User: How does an antibody grip a site where nonpolar side chains lie between a helix and a strand, bordered by charged groups that are costly to strip of water? The target is a dodecin domain-containing protein from a Myxococcales bacterium.

Target sequence: MNAALNCIEISGESDSSFEDAIRAGISRAVDTIHGIEEAWLENQQLLIHEGKVSGFRVTMKLSVAS

Starting antibody Fv: VH: QVQLVQSGAEVKKPGSSVKVSCKASGGSIKYFTISWVRQAPGQGLEWMGWIKPLVGRTNYAQKFQGRVIITADESSNTAYMELNSLKSEDTAVYYCAKREIEIDMERRRIRIIPLAIWGQGTMVTVSS VL: DIVLTQTPLSLPVSLGDQASISCRSSQSLLHSNGNNYLHWYLQKPGQSPKLLIYKASNRYSGVPDRFSGSGSGTDFTLKISRVEAEDLGVYFCSQEDASRPITFGAGTKLELK

Predicted starting complex, target first:
Amino acid sequence: MNAALNCIEISGESDSSFEDAIRAGISRAVDTIHGIEEAWLENQQLLIHEGKVSGFRVTMKLSVAS
Amino acid sequence: QVQLVQSGAEVKKPGSSVKVSCKASGGSIKYFTISWVRQAPGQGLEWMGWIKPLVGRTNYAQKFQGRVIITADESSNTAYMELNSLKSEDTAVYYCAKREIEIDMERRRIRIIPLAIWGQGTMVTVSS
Amino acid sequence: DIVLTQTPLSLPVSLGDQASISCRSSQSLLHSNGNNYLHWYLQKPGQSPKLLIYKASNRYSGVPDRFSGSGSGTDFTLKISRVEAEDLGVYFCSQEDASRPITFGAGTKLELK
């Protein structure tokens, strides 16, 4: 529920899993964005190279209390 | 679930060094922030520092600057805390701990929880 | 560094009592986002600390509703409405917001009188 909140879009990537991609994105975001309360997973994307899964990418919307 | 399992108890002499390991499971340590916290017998908790392996950064409490080295090895999924020039005052239980990133894939919701995941602790005794 | 002062340092109780533990911070822990970055832990003998309350008033998953946190800025309180035997141990407040060194209060020992 974020009808009145500021939303910031971030991404994350991992060669292991979508959960690790989420952790990567959040880990970097908390270094520069204070007040992150929740994030919502917007998109999940498999990265494919030479017919094989090579990575995992996510995009997330961050809820930042104003 | 992410779990942190630490190496066993150690007995050390003054002037020596100790290196405590913290093996992660249920996620890749590359993406974690691992903090080290110690507790002398009968005393409170004292933060020593953290490592962020993804960006290769460490941050040490001023008290431990110059004596502590925190590292991570992605291939073994293990973090390490090394404390040099040990003194009797360094006798303590040493913990690794991390924030929890609560991920609910079905609700597509992520929440950031402070230090919620703790290792079992490693007793380090420094005595002559 | 932010200093956290807990009172009392020892709190003797009977089972079923209400207990109240105070934590005072040397600097405001209230951020512009409206959150207070003050957290509470319980450590039972021989165990690692366990998170109880985060951001002053939010119960962590699995924590019974007899635990509640309140306060803002520099003054914070943890309350236990009816102490049970499993609640005995040492309570720590902590401040953590990812941008400053983490600090802890000295602890409050909740023990049977």

Reply: It has to cover the nonpolar surface while leaving polar groups either paired or wet. The starting design lays heavy-chain CDR-H3 between helix and strand, CDR-H1 and CDR-H2 along the helix, and light-chain CDR-L1 near target E37. Every structure and affinity outcome here is computed from a model of the interface, not measured. Numbering is sequential along each chain, and each mutant is compared with the template, the best design so far.

User: What does heavy-chain R111H in CDR-H3 do?

Reply: Predicted affinity is lower. Arginine forms a salt bridge with target E38, whereas the shorter, mostly neutral histidine makes no lasting contact. Losing that charge pair is the likely cost.

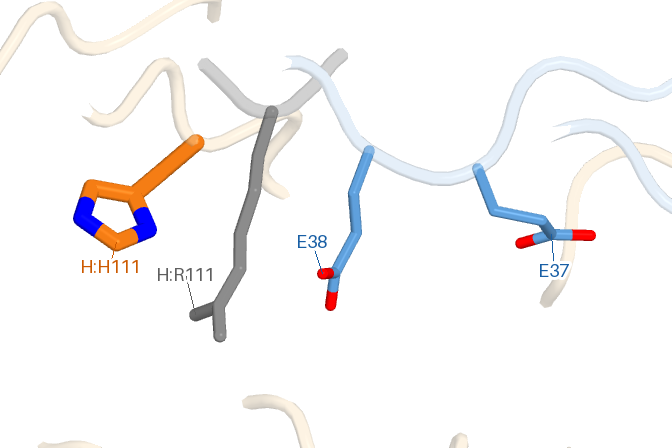
Heavy-chain R111H near target E37 and E38, with the old side chain gray, the new one orange and target residues blue. Here and below, any dashes link polar atoms that lie close in one sampled model; the text follows the consensus of the predictions, so the two can differ.

User: And heavy-chain I110R with I112V, in the same loop?

Reply: Predicted affinity is much lower, and the mutant has no reliable modelled pose. In the template, I110 nestles among target I22, I26, A39, W40, L41 and M60, while I112 touches I26 and I36. Burying a charge in that nonpolar pocket is a plausible cause, though valine may contribute.

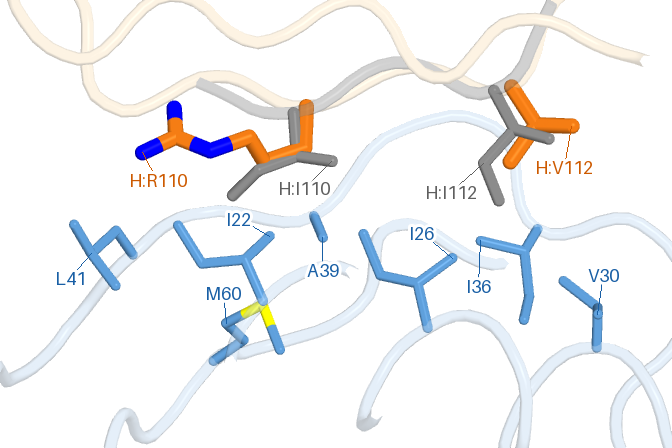
Heavy-chain I110R and I112V with target I22, I26, I36, A39, L41 and M60.

User: What about light-chain H31Y in CDR-L1?

Reply: This raises predicted affinity. Histidine has no steady partner, but tyrosine rests against target H34, so its larger ring probably adds useful contact. H31Y enters the template.

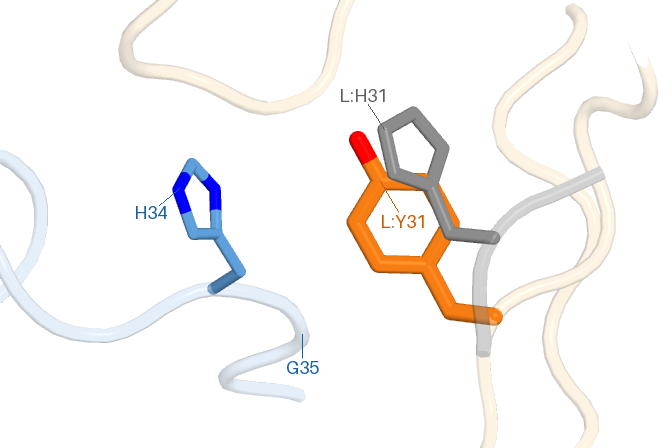
Light-chain H31Y beside target H34 and G35.

User: How does heavy-chain I112L fare with light-chain A98D in CDR-L3?

Reply: Predicted affinity is higher, and both are carried forward. Leucine keeps target I36 but leaves I26, and aspartate touches V30 as alanine does. Elsewhere, heavy-chain Y31 gains a backbone hydrogen bond to target S27, heavy-chain R57 settles against D31, and light-chain N35 against E37. The gain may reflect a better overall seating, with neither substitution isolated.

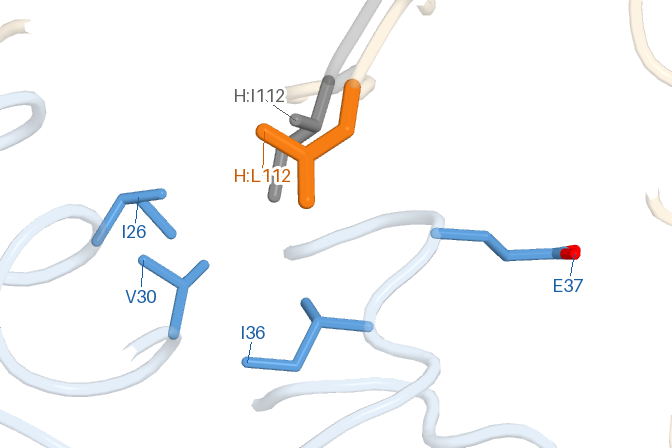
Heavy-chain I112L among target I26, V30, I36 and E37.

User: What happens with heavy-chain I103T and R111I, both in CDR-H3?

Reply: The pair gives much lower predicted affinity. I103 lies across target E19, I22 and R23, while the smaller, polar threonine only grazes I22. Isoleucine at 111 forfeits the E38 salt bridge. Losing helix coverage and a charge pair together probably explains the drop.

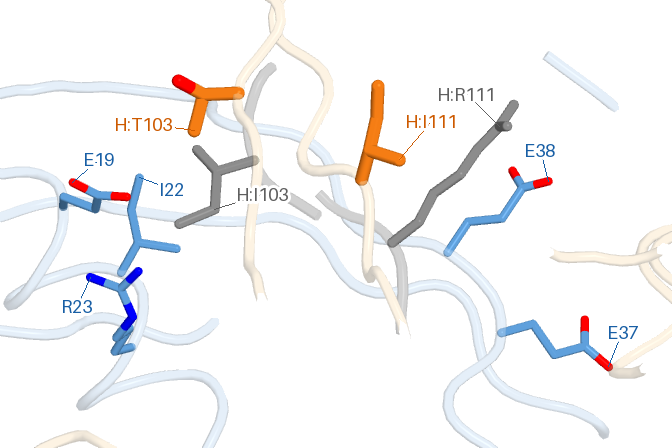
Heavy-chain I103T and R111I with target E19, I22, R23, E37 and E38.

User: And heavy-chain L112T with light-chain S32E?

Reply: Predicted affinity falls sharply. Threonine trades leucine's contact with target I36 for glancing ones. In CDR-L1, glutamate loses serine's hydrogen bond to the target S66 backbone and brings negative charge toward an already acidic region. Either could be responsible.

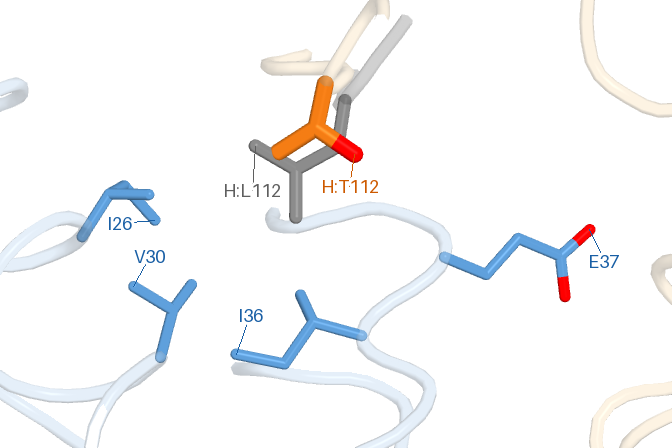
Heavy-chain L112T near target I26, V30, I36 and E37.

User: Suppose heavy-chain I110R is paired with light-chain N35H?

Reply: Predicted affinity is far lower, with no trustworthy pose to inspect. The substitutions remove the isoleucine in the pocket and the asparagine that hydrogen-bonds to target E37. Both mutants carrying I110R fare this way, which casts suspicion on the arginine without isolating it.

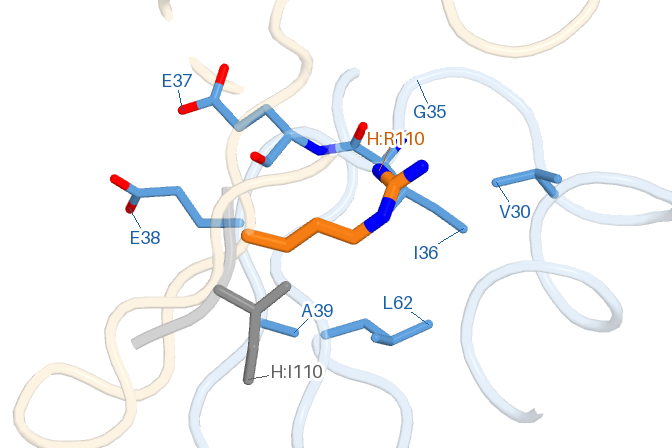
Heavy-chain I110R overlaid on the template's pose, near target I36, E37, E38, A39 and L62.

User: What about heavy-chain I110L with light-chain G34W?

Reply: The result is much lower predicted affinity. Leucine keeps the backbone hydrogen bond to target A39 and contact with I22 and M60, but loses I26 and L41. Tryptophan only brushes target A3, much as glycine brushes M1. Leucine's branching may fit poorly, or replacing flexible glycine may strain CDR-L1; the contacts cannot decide.

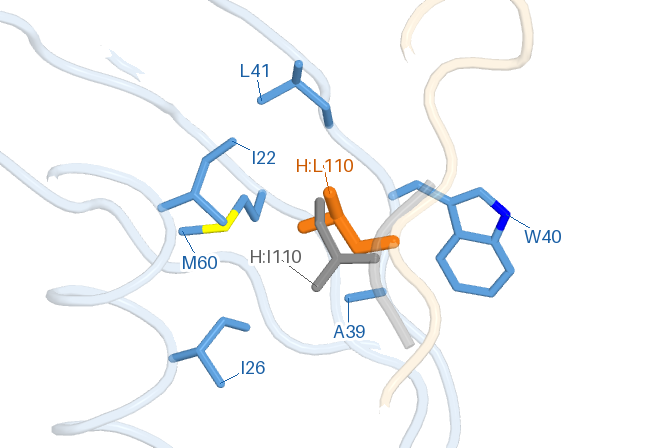
Heavy-chain I110L among target I22, I26, A39, W40, L41 and M60.

User: How do heavy-chain V55N, in CDR-H2, and L112Y do together?

Reply: They lower predicted affinity. Asparagine gives up valine's contact with target R28, while nearby heavy-chain L54 loses A24 and R57 loses its D31 salt bridge. Tyrosine shifts contact from target I36 to V30 and adds a backbone hydrogen bond to E37. The looser hold of CDR-H2 seems to outweigh the new contacts.

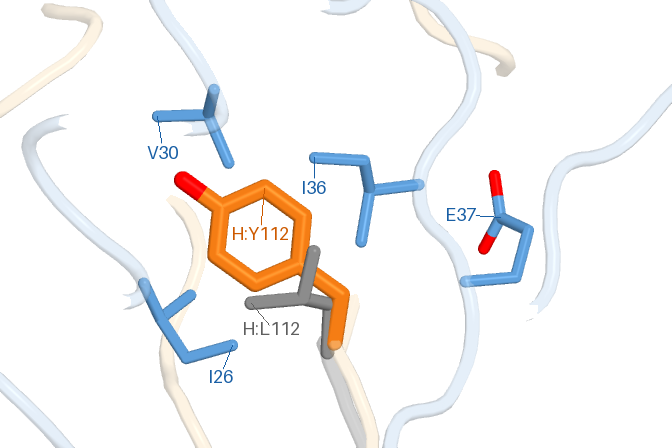
Heavy-chain L112Y with target I26, V30, I36 and E37.

User: And light-chain N33Q alone?

Reply: Predicted affinity is about the same, so the template stays. Asparagine touches target A65, while the longer glutamine lies against E37 and makes a backbone hydrogen bond with it. This looks like an even exchange.

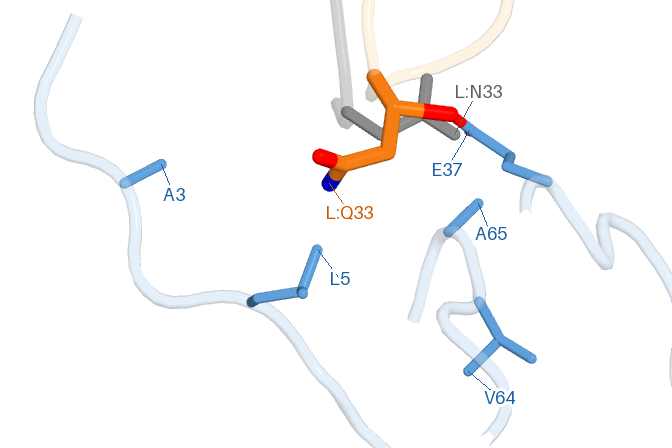
Light-chain N33Q near target E37, V64 and A65.

User: What does heavy-chain V55Y do with light-chain N33Y?

Reply: They leave predicted affinity essentially unchanged. Y55 keeps contact with target R28, adds S27, and hydrogen-bonds to R28 and the A24 backbone. Y33 extends from A65 to E37 and V64. The extra contacts bring no evident gain, perhaps because covering polar groups costs as much as it returns.

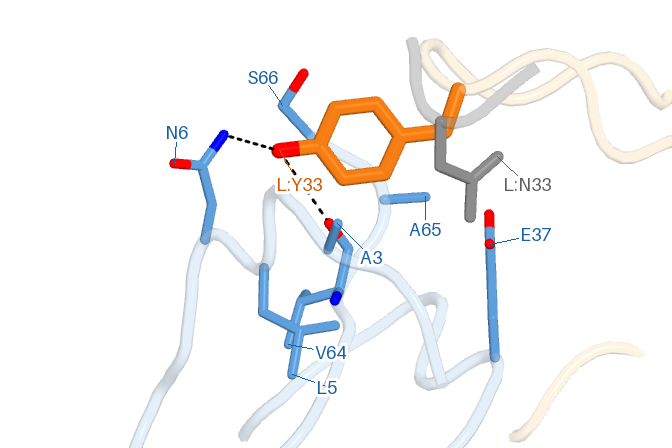
Light-chain N33Y near target A3, E37, V64 and A65.

User: What about light-chain Y37F, also in CDR-L1?

Reply: There is little change in predicted affinity. Tyrosine skims target G35 and E37, and phenylalanine sits more closely against G35. The hydroxyl appears dispensable.

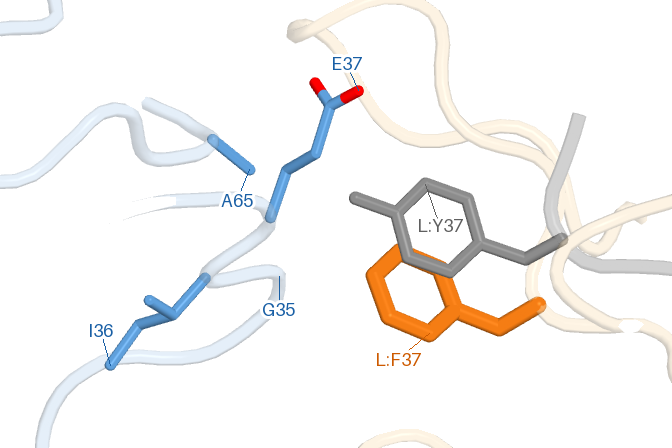
Light-chain Y37F beside target G35, I36 and E37.

User: And light-chain Y31G with D97Q?

Reply: Predicted affinity is lower. Y31, which in the current template leans on target A65, becomes a glycine with no lasting contact, and several contacts gained alongside I112L and A98D disappear. Position 97 in CDR-L3 has no steady target partner either way, so the missing ring is the likelier cause.

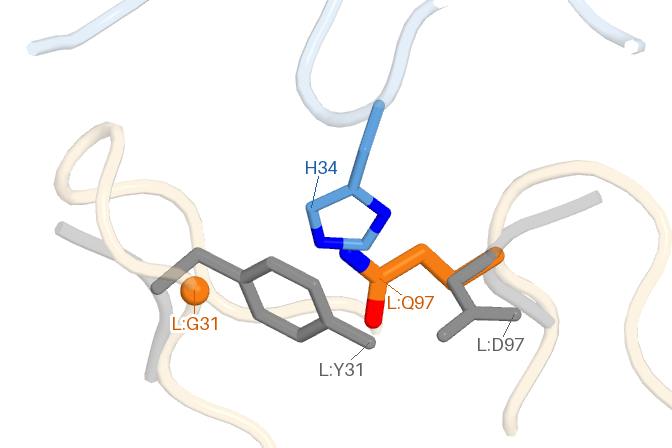
Light-chain Y31G and D97Q near target H34, with the template overlaid on the mutant's pose.

User: How does heavy-chain R108V fare with light-chain Y37D?

Reply: Much lower affinity is predicted. Valine in CDR-H3 retains backbone pairing and contact with target L41, but loses arginine's side-chain hydrogen bonds to the L41 and E42 backbone. Aspartate makes no steady contact and may be repelled by target E37. The two effects cannot be separated.

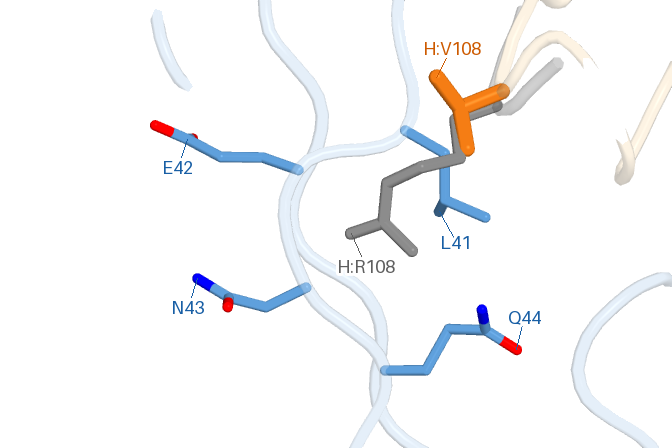
Heavy-chain R108V along target L41, E42, N43 and Q44.

User: What about heavy-chain K52R in CDR-H2 with light-chain Y37L?

Reply: Predicted affinity is higher, and both join the template. Lysine only grazes target V30 and D31 in the preceding template, whereas arginine lies against V30 and forms a salt bridge with D31. Leucine contacts target E37 more closely than tyrosine, and light-chain K55 gains a salt bridge to it. Better pairing of both acids plausibly explains the gain, though neither substitution can take sole credit.

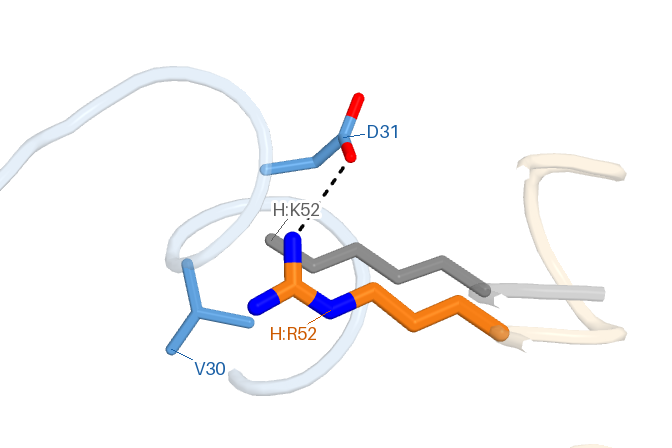
Heavy-chain K52R beside target V30 and D31.

User: And heavy-chain I110V alone?

Reply: Predicted affinity holds about level. Valine keeps target I22, I26 and A39, including the backbone hydrogen bond, but loses W40, L41 and M60. Filling the whole pocket therefore seems unnecessary. Valine shares isoleucine's beta-branching, which leucine lacks, so shape may matter more than size.

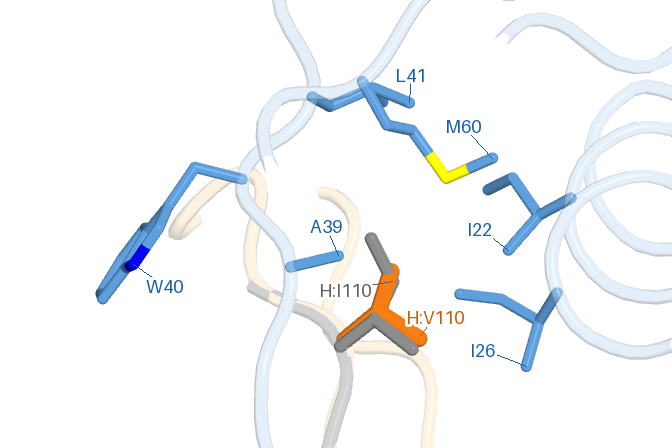
Heavy-chain I110V among target I22, I26, A39, W40, L41 and M60.

User: What does heavy-chain M105F do with light-chain S99L?

Reply: Neither a gain nor a loss in predicted affinity is apparent. Phenylalanine in CDR-H3 keeps methionine's contacts with target E19, I22 and L41 and adds F18 and Q44. Leucine in CDR-L3 meets target H34, which serine scarcely reaches. Meanwhile heavy-chain I103 loses R23 and I110 loses I26, possibly cancelling the additions.

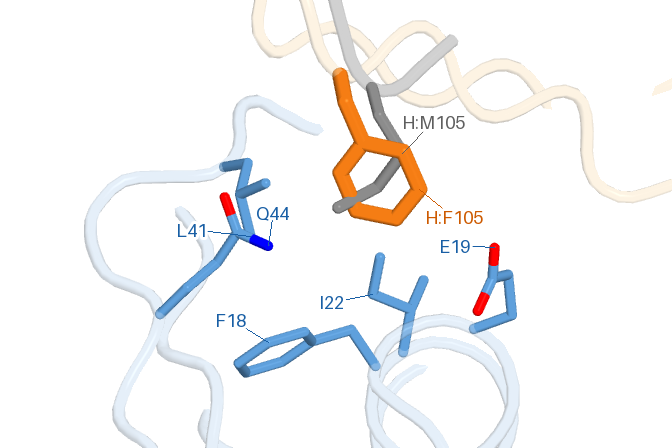
Heavy-chain M105F with target F18, E19, I22, L41 and Q44.

User: And heavy-chain F32E in CDR-H1 with I110V?

Reply: Predicted affinity is again similar, and the template stays. Position 32 has no steady target contact as either residue. Valine keeps target I22 and A39, and although other CDR-H3 contacts with the helix thin out, both substitutions appear tolerated.

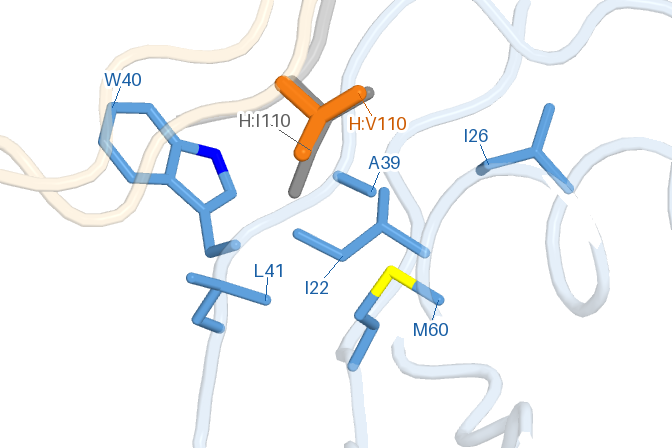
Heavy-chain I110V, from the mutant with F32E, near target I22, I26 and A39.

User: Which design comes out best overall?

Reply: The one carrying heavy-chain K52R and I112L with light-chain H31Y, Y37L and A98D. Its predicted affinity is much higher than the starting design's, and its modelled interface is confident.

Final sequences: VH: QVQLVQSGAEVKKPGSSVKVSCKASGGSIKYFTISWVRQAPGQGLEWMGWIRPLVGRTNYAQKFQGRVIITADESSNTAYMELNSLKSEDTAVYYCAKREIEIDMERRRIRLIPLAIWGQGTMVTVSS VL: DIVLTQTPLSLPVSLGDQASISCRSSQSLLYSNGNNLLHWYLQKPGQSPKLLIYKASNRYSGVPDRFSGSGSGTDFTLKISRVEAEDLGVYFCSQEDDSRPITFGAGTKLELK

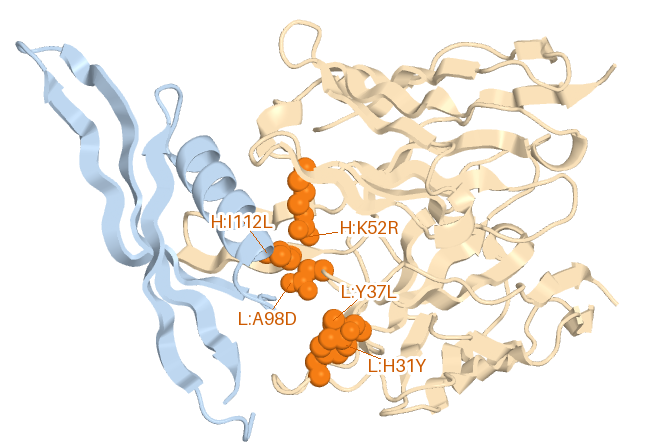
The final complex, with the target pale blue, the binder pale orange and side chains that differ from the start as orange spheres.

User: So what does this target want from a binder?

Reply: The predictions favor a nonpolar CDR-H3 core between helix and strand. That means isoleucine or valine at heavy-chain 110, isoleucine at 103 against the helix, and leucine at 112, with the backbones of 108, 110 and 112 hydrogen-bonding to target L41, A39 and E37.

Around that core, they favor positive partners for the target's acids: heavy-chain R111 for E38, heavy-chain R52 and R57 for D31, and light-chain K55 for E37. Heavy-chain R108 supplies hydrogen bonds to the strand's backbone. The light chain does well with tyrosine at 31, an uncharged, hydrophobic side chain at 37, and D98, which in the final model contacts target H34 and hydrogen-bonds to the G35 backbone.

The predictions disfavor replacing heavy-chain R111 with histidine or isoleucine. On evidence from paired substitutions, they also disfavor arginine or leucine at heavy-chain 110, threonine at 103 or 112, and acids at light-chain 32 or 37. Larger rings at heavy-chain 55 and 105 or light-chain 33 add contacts without a predicted gain in affinity.